Designing a minibinder against a DUF2141 domain-containing protein

The target was a DUF2141 domain-containing protein from Betaproteobacteria, possibly just one domain of the full protein. Its binding site consisted mostly of loops, with a few strand residues alongside.

Target sequence: MSASAQAQTAPEPLNCPVLELQGVKPGEGTLRIAVYGSAESFNKKPVFSVTVAAPASSTYRLGLCGVSSAEAAVTLFQDINDNGKMDTNIIGIPSEPWGASGRPVMGPPSWDAAKVPVNGQPIVIKLN

Starting binder, 66 residues in three helices with connecting loops and a tail: MNTAEEIIELFYRFMVENRSEFTPEGLRMVRRLLRELRGERDYERARRRIRRVMRQFFPFLEAWQQ

Co-folded model of the target and the binder:
């Protein structure tokens, strides 16, 4: 029996949104991704989180098949030294790659700025 | 060892290099902070104030720290 018939290895369903990350530092540490489905939960309680080894490429694609809401927001960072935290410099500016859905991104985040529609188009985030 | 002047300059450069990436609220906060830090010579006070604003910009640090 082929493992290709297993649901966990199958391509994402047609309506499953695709998250595309650009600007990943290839092969360094871990990507830590959080997905939110509502204003009330934004930056508090993700619908789900993903922790994966950084790919050998500067791009990464992930199916967000756990999202059932019409809108979603995504935050992430690349944890270069795998310490479970976003490292910052001495004045608190992130020193590891990071990103969020929506633009612009520098300022107190809000659901209204970060939310994107969950439709057939990829959610694209270029890491900073 | 950094001085207050050095970290305020570091923060100013961050603001300049990323100006197009600021929300209007973010830019207002950064500009107000730089104005309040004018002439500040206490390293720890300057650093604490800058870091307090940066924590408001990057709350995903809070979500991952548990």
């Amino acid at each position: 029996m082929s493992a290709s018939a297993q649901a966990q290895t199958a391509p994402e369903p047609l309506n499953c949104p695709v998250l595309e990350l650009q600007g990943v530092k290839p092969g360094e540490g871990t990507l830590r991704i959080a997905v939110y489905g509502s204003a009330e939960s934004f930056n508090k309680k993700p619908v789900f989180s993903v922790t994966v080894a950084a790919p050998a490429s500067s791009t990464y694609r992930l199916g967000l098949c756990g999202v059932s809401s019409a809108e979603a927001a995504v935050t992430l960072f690349q944890d270069i030294n795998d310490n479970g935290k976003m490292d910052t410099n001495i004045i608190g500016i992130p020193s590891e790659p990071w990103g969020a859905s929506g633009r612009p991104v520098m300022g107190p985040p809000s659901w209204d700025a970060a939310k994107v529609p969950v439709n057939g188009q990829p959610i694209v985030i270029k890491l900073n | 060892m950094n001085t207050a002047e050095e970290i305020i300059e570091l923060f100013y450069r961050f603001m300049v290099e990323n100006r197009s990436e600021f929300t209007p609220e973010g830019l207002r906060m950064v500009r107000r902070l730089l104005r309040e830090l004018r002439g500040e010579r206490d390293y720890e006070r300057a650093r604490r104030r800058i870091r307090r604003v940066m924590r408001q910009f990057f709350p995903f640090l809070e979500a991952w720290q548990q």

The site included one target loop running from Asn89 to Pro94, another from Pro104 to Pro109, and a neighbouring patch around Pro46, Phe77, Met86 and Trp98. All structures and changes in binding described here were computed, and none was measured. Each candidate was made from the current lead, initially the starting binder, and compared with it. Mutations always refer to the binder.

Candidate 1. The binder was altered by Leu10→Arg, Phe14→Leu and Phe22→Met. Its predicted grip on the target was thereby loosened. In helix 1, Leu10 had packed against target Ile91, whereas Arg only grazed Asn89 and Ile90. Phe14 had bridged target Ile93 and Met106, but the smaller Leu reached only Ile93. Met22, in the following loop, kept the contact with target Met106. Thinner hydrophobic cover from helix 1 was a plausible cause, and the starting binder remained the lead.

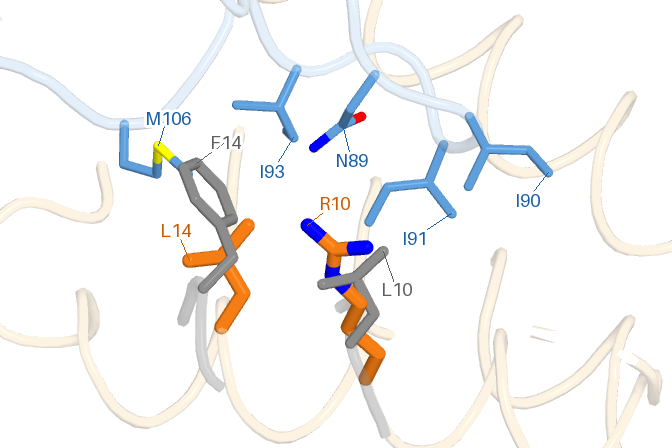
Phe14→Leu and Leu10→Arg beside target Asn89, Ile90, Ile91, Ile93 and Met106, with old side chains gray, new ones orange and target residues blue. Here and below, any dashes link polar atoms that lie close in one sampled model; the text follows the consensus of the predictions, so the two can differ.

Candidate 2. The Phe22→Met, Phe57→Leu variant, modelled in complex with the target, seemed no different as a binder. Met22 again lay against target Met106. Phe57, in helix 3, had covered target Met106, Gly107 and Pro108. Leu packed only on Met106 but made a backbone hydrogen bond with Gly107, perhaps offsetting the lost surface. Neither mutation was kept.

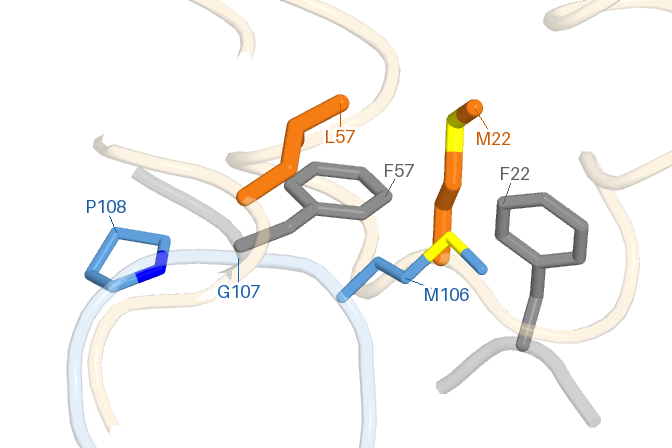
Phe57→Leu and Phe22→Met with target Met106, Gly107 and Pro108.

Candidate 3. Binding was examined for the Asn18→Phe, Tyr43→His, Phe57→Arg variant, and the predicted result was a large loss relative to the current lead. Position 18, in helix 1, left target Met106 for Asn128. In helix 3, His43 lost the faint touch Tyr had made on target Ile90, and Arg57 merely brushed Gly107 through Pro109. A charged side chain was probably a poor substitute for a ring on this nonpolar loop, although the blame could not be apportioned. The lead stood.

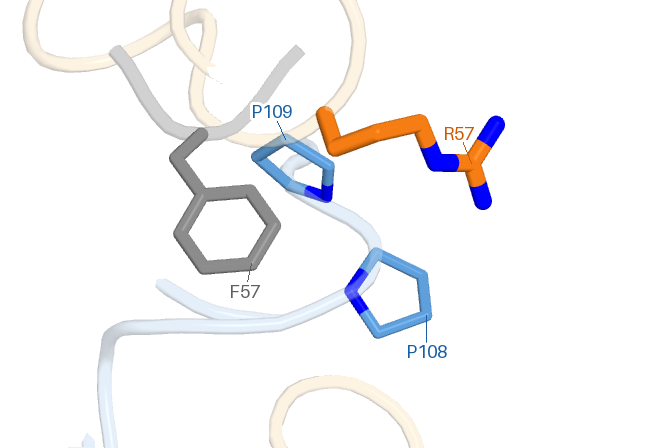
Phe57→Arg near target Pro108 and Pro109, with the old binder laid onto the new pose.

Candidate 4. The binder received Arg47→Leu and Phe60→Pro. Its modelled hold on the target was thereby tightened. Arg47, in helix 3, had hydrogen-bonded to the backbone of target Ile90, while Leu packed against both Ile90 and Ile91, a natural match of aliphatic side chains. In the tail, Pro60 gave up Phe's contacts with target Met86 and Trp98, but binder Phe58 gained Ile93 and Leu61 gained Phe77. Either the new packing or a reshaped tail could have helped. This became the current lead, carrying both mutations forward.

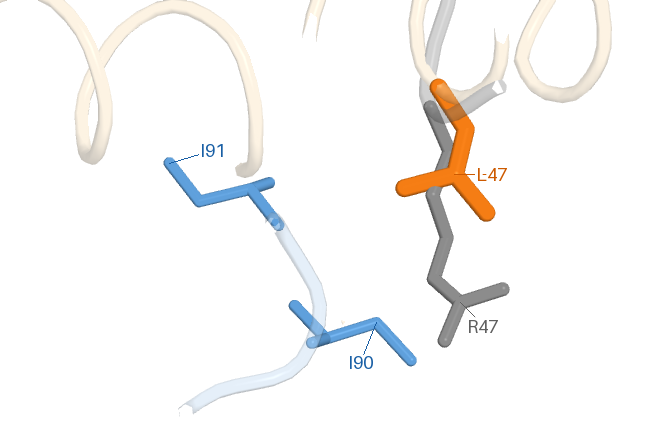
Arg47→Leu with target Ile90 and Ile91.

Candidate 5. In its computed complex, the Phe11→Leu, Phe22→Leu variant appeared to be a much weaker binder. Position 11, in helix 1, only skimmed target Ile91 before and after, and Leu22 still packed on Met106. Those contacts did not explain the drop. Elsewhere, binder Phe57 lost Met106 and Pro59 lost Pro109, so the two rings may have been supporting the binder's shape. Both were retained.

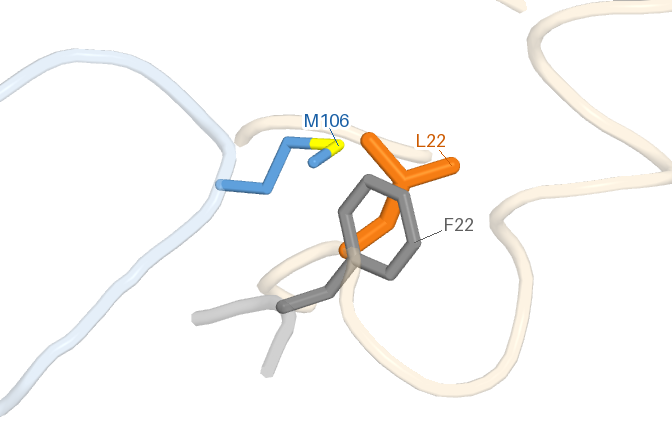
Phe22→Leu beside target Met106.

Candidate 6. For the Glu21→Gln, Phe57→Leu, Trp64→Phe variant, the binding prediction was a loss against the current lead. Glu21, in the loop after helix 1, had formed a salt bridge with target Arg103, backbone hydrogen bonds with Val105 and Met106, and packing on Met106. Gln kept only the backbone bond to Met106. Leu57 again gave up Pro108. In the tail, Trp64 had rested on target Thr75, Leu76 and Phe77, whereas Phe hardly reached Pro46 and Ser49. Contact thinned at every mutated position, and nothing was carried forward.

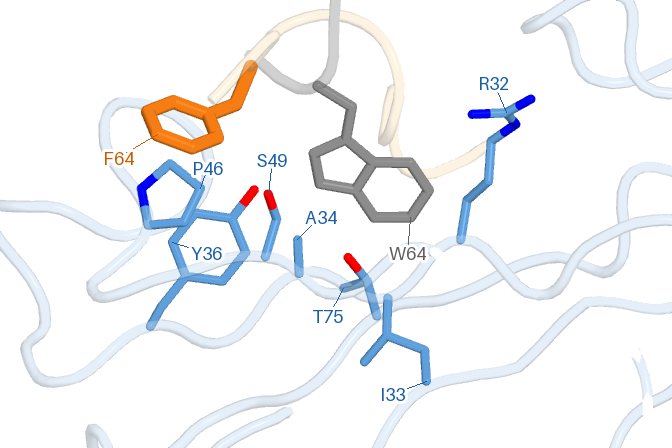
Trp64→Phe among target Arg32, Ile33, Ala34, Tyr36, Pro46, Ser49 and Thr75.

Candidate 7. The binder was changed by Leu10→Met, Glu21→Val and Trp64→Phe. Its predicted grip was thereby strengthened. Where Leu10 had touched only target Ile91, the longer, flexible Met lay across Asn89, Ile90 and Ile91. Val21 kept the backbone bond to Met106 without the salt bridge, and Phe64 settled on target Pro46. Evidently the salt bridge and Trp64 were both dispensable in this combination. Wider coverage by Met10 was an attractive explanation, but no variant isolated it. All three mutations went into the new lead.

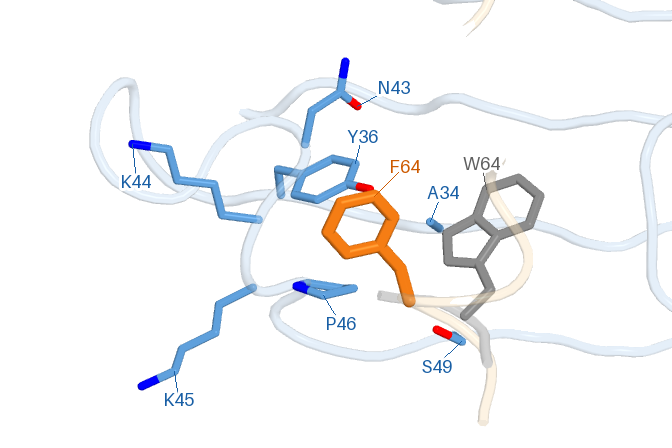
Trp64→Phe near target Ala34, Tyr36, Asn43, Lys44, Lys45, Pro46 and Ser49.

Candidate 8. The Gly26→Met, Gln56→Arg variant, modelled with the target, looked like a far weaker binder. Gly26, in helix 2, had sat at the edge of contact with target Met106, Gly107 and Pro108. Met packed on Met106, but the pose shifted, binder Thr23 lost its backbone bond to Met106, and Glu25 came off Pro108. Arg56, in helix 3, stayed peripheral, as Gln had been. There was probably too little room for a long side chain at 26. The lead was unchanged.

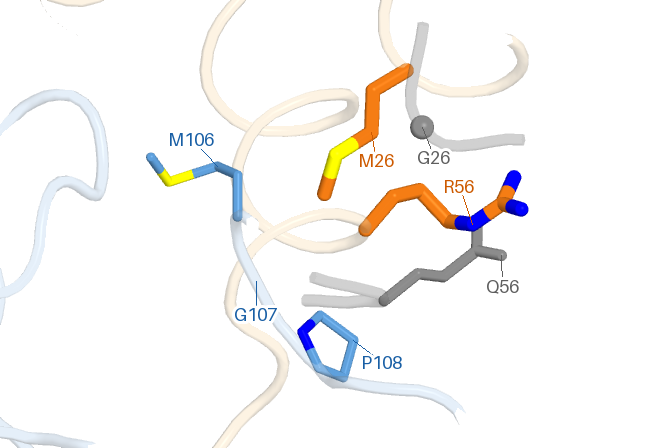
Gly26→Met and Gln56→Arg with target Met106, Gly107 and Pro108.

Candidate 9. Binding was assessed for the Ile7→Leu, Phe57→Leu, Gln65→Leu variant, and the computed result was a steep loss. In helix 1, position 7 moved from target Ile91 to Ile90. Leu57 contacted Gly107 but neither Met106 nor Pro108, and tail position 65 had no stable contact in either form. Cover may have thinned on both target loops at once. The candidate was dropped.

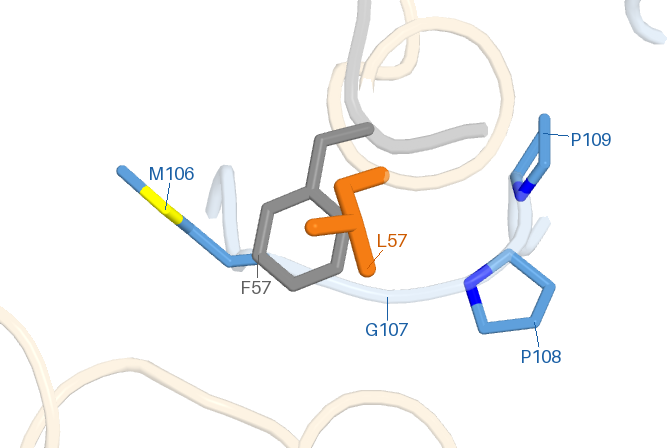
Phe57→Leu against target Met106, Gly107, Pro108 and Pro109.

Candidate 10. The binder was altered by Gln56→Arg and Phe57→Leu. Its expected hold on the target was thereby weakened. Arg56 only brushed target Gly107 through Pro109. Leu57 kept Met106 and hydrogen-bonded to the Gly107 backbone but lost Pro108, while binder Phe58 lost Ile93 and Pro59 lost Pro109. Aromatic rings stack well on proline, which may have favored Phe here. The lead stayed.

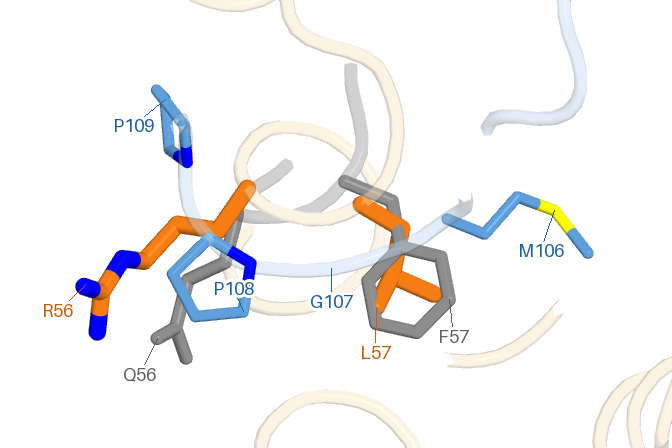
Phe57→Leu and Gln56→Arg alongside target Met106 through Pro109.

Candidate 11. The Met10→Phe, Gln65→Asn variant was, in the model, a much poorer binder. Phe10 packed only on target Ile91, giving up Asn89 and Ile90, while Asn65 just grazed Ser49. A rigid ring presumably followed this loop less well than Met did. Neither mutation was adopted.

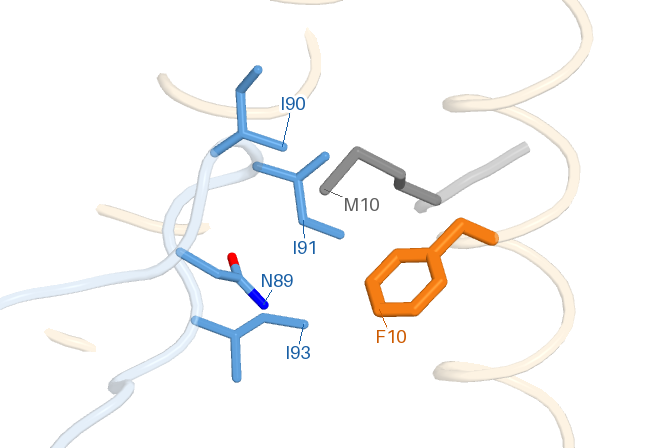
Met10→Phe beside target Asn89, Ile90, Ile91 and Ile93.

Candidate 12. For the Arg51→Val, Phe57→Met variant, predicted binding fell far below that of the current lead. Val51, in helix 3, still packed on target Ile91 but could not make Arg's hydrogen bond to the Ile90 backbone. Met57 touched only Gly107, leaving Met106 and Pro108. Either loss could have mattered, and the lead was kept.

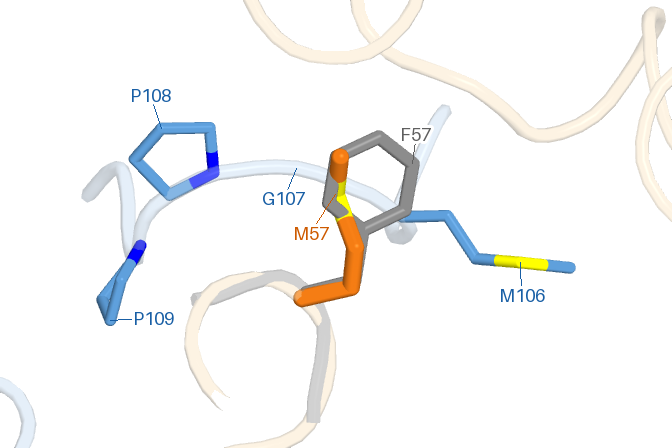
Phe57→Met with target Met106 through Pro109.

Candidate 13. The binder received Met10→Phe, Phe14→Trp and Glu62→Arg. Its modelled grip was thereby loosened. Phe10 again held only target Ile91. Trp14 bridged Ile93 and Met106 just as Phe had, and tail position 62 made no lasting contact with either charge. The narrower reach at 10 was the likeliest cause, in line with candidate 11. These mutations were discarded.

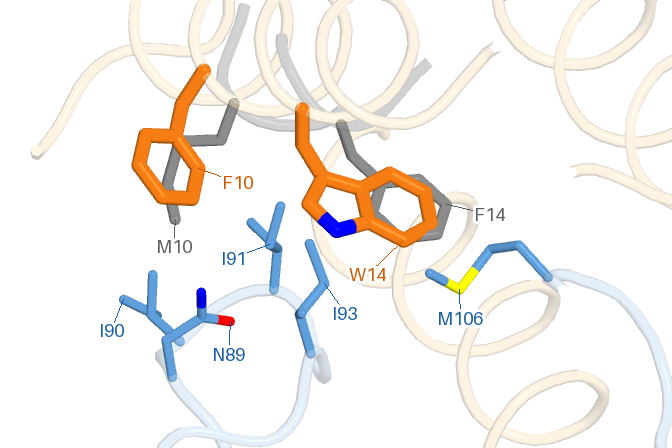
Met10→Phe and Phe14→Trp with target Asn89, Ile90, Ile91, Ile93 and Met106.

Candidate 14. Modelled in complex, the Met54→Thr, Gln56→Arg, Phe57→Leu variant seemed about as good a binder as the current lead. Met54, in helix 3, had packed on target Gly92 and Ile93. Thr kept Gly92 and hydrogen-bonded to the Ile91 backbone. Arg56 packed on Pro108, while Leu57 had only its backbone bond to Gly107. Since this differed from candidate 10 only by Thr54, that mutation apparently made up the deficit, perhaps through its hydrogen bond. The tie left the lead in place.

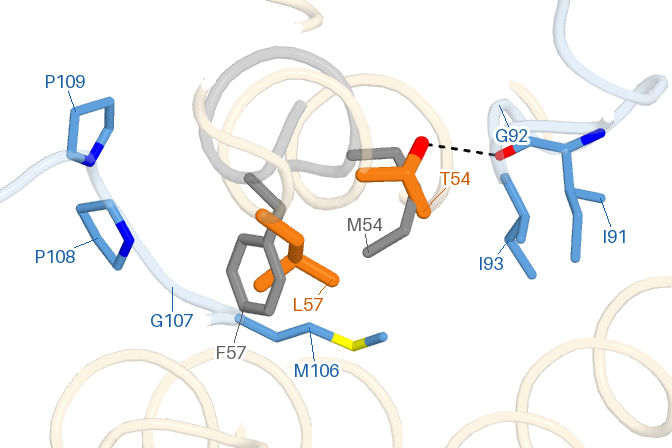
Phe57→Leu and Met54→Thr with target Ile91 through Ile93 and Met106 through Pro109.

Candidate 15. Binding was examined for the Gly26→Met, Gln56→Arg, Phe57→Leu variant, and the prediction was a large loss. All three positions had faced the target loop around Pro108, but the new complex could not be placed reliably, so its contacts were unknown. Only Met26 separated it from the milder loss of candidate 10, supporting the idea of crowding at that position. It was not kept.

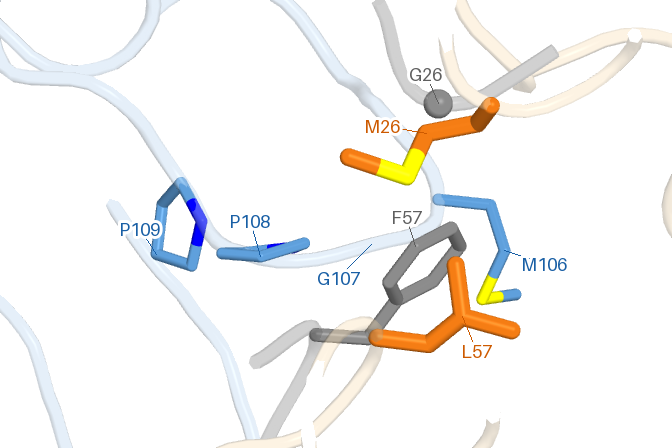
Phe57→Leu and Gly26→Met near target Met106 through Pro109.

Candidate 16. The binder was changed by Val21→Tyr, Arg51→Ile and Gln65→Leu. Its predicted grip stayed about as it was. Tyr21 preserved the backbone bond to target Met106 and added packing on Pro104 and Val105. Ile51 kept Ile91 but lost the hydrogen bond to Ile90, and Leu65 found Arg32 and Ala34. Gains and losses may have cancelled, and the lead did not change.

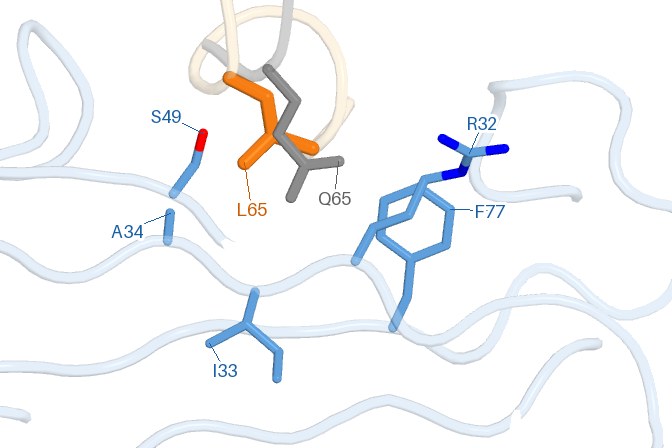
Gln65→Leu near target Arg32, Ile33, Ala34, Ser49 and Phe77.

The best design was candidate 7, carrying Leu10→Met, Glu21→Val, Arg47→Leu, Phe60→Pro and Trp64→Phe. It was predicted to bind far better than the starting binder, with a confidently modelled interface.

Final sequence: MNTAEEIIEMFYRFMVENRSVFTPEGLRMVRRLLRELRGERDYERALRRIRRVMRQFFPPLEAFQQ

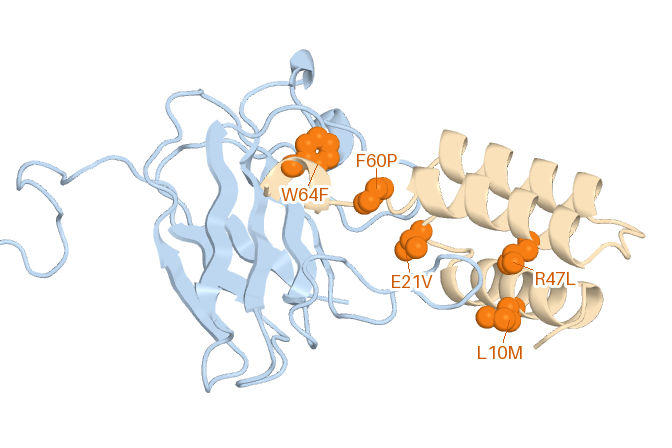
The whole final complex, with the target pale blue, the binder pale orange and side chains that differ from the start as orange spheres.

Overall, the predictions favored hydrophobic cover on both target loops. Around target Ile90 and Ile91, they favored aliphatic side chains at binder Ile7, Met10, Leu47 and Ile50, with Arg51 and Met54 alongside and Thr apparently workable at 54. Binder Phe14 and Phe58 bridged target Ile93 and Met106. On the Met106 loop, the preferred arrangement had Phe22, backbone hydrogen bonds from positions 21 and 23, and Phe57 reaching across to Pro108. Position 21 accepted different side chains and needed no charge, while the tail added packing through Pro59, Leu61 and Phe64.

The predictions argued most clearly against bulk at Gly26. With less certainty, because mutations came in groups, they also disfavored Arg or Phe at 10, shrinking Phe11 and Phe22 together, and replacing Phe57, which never did better than a tie.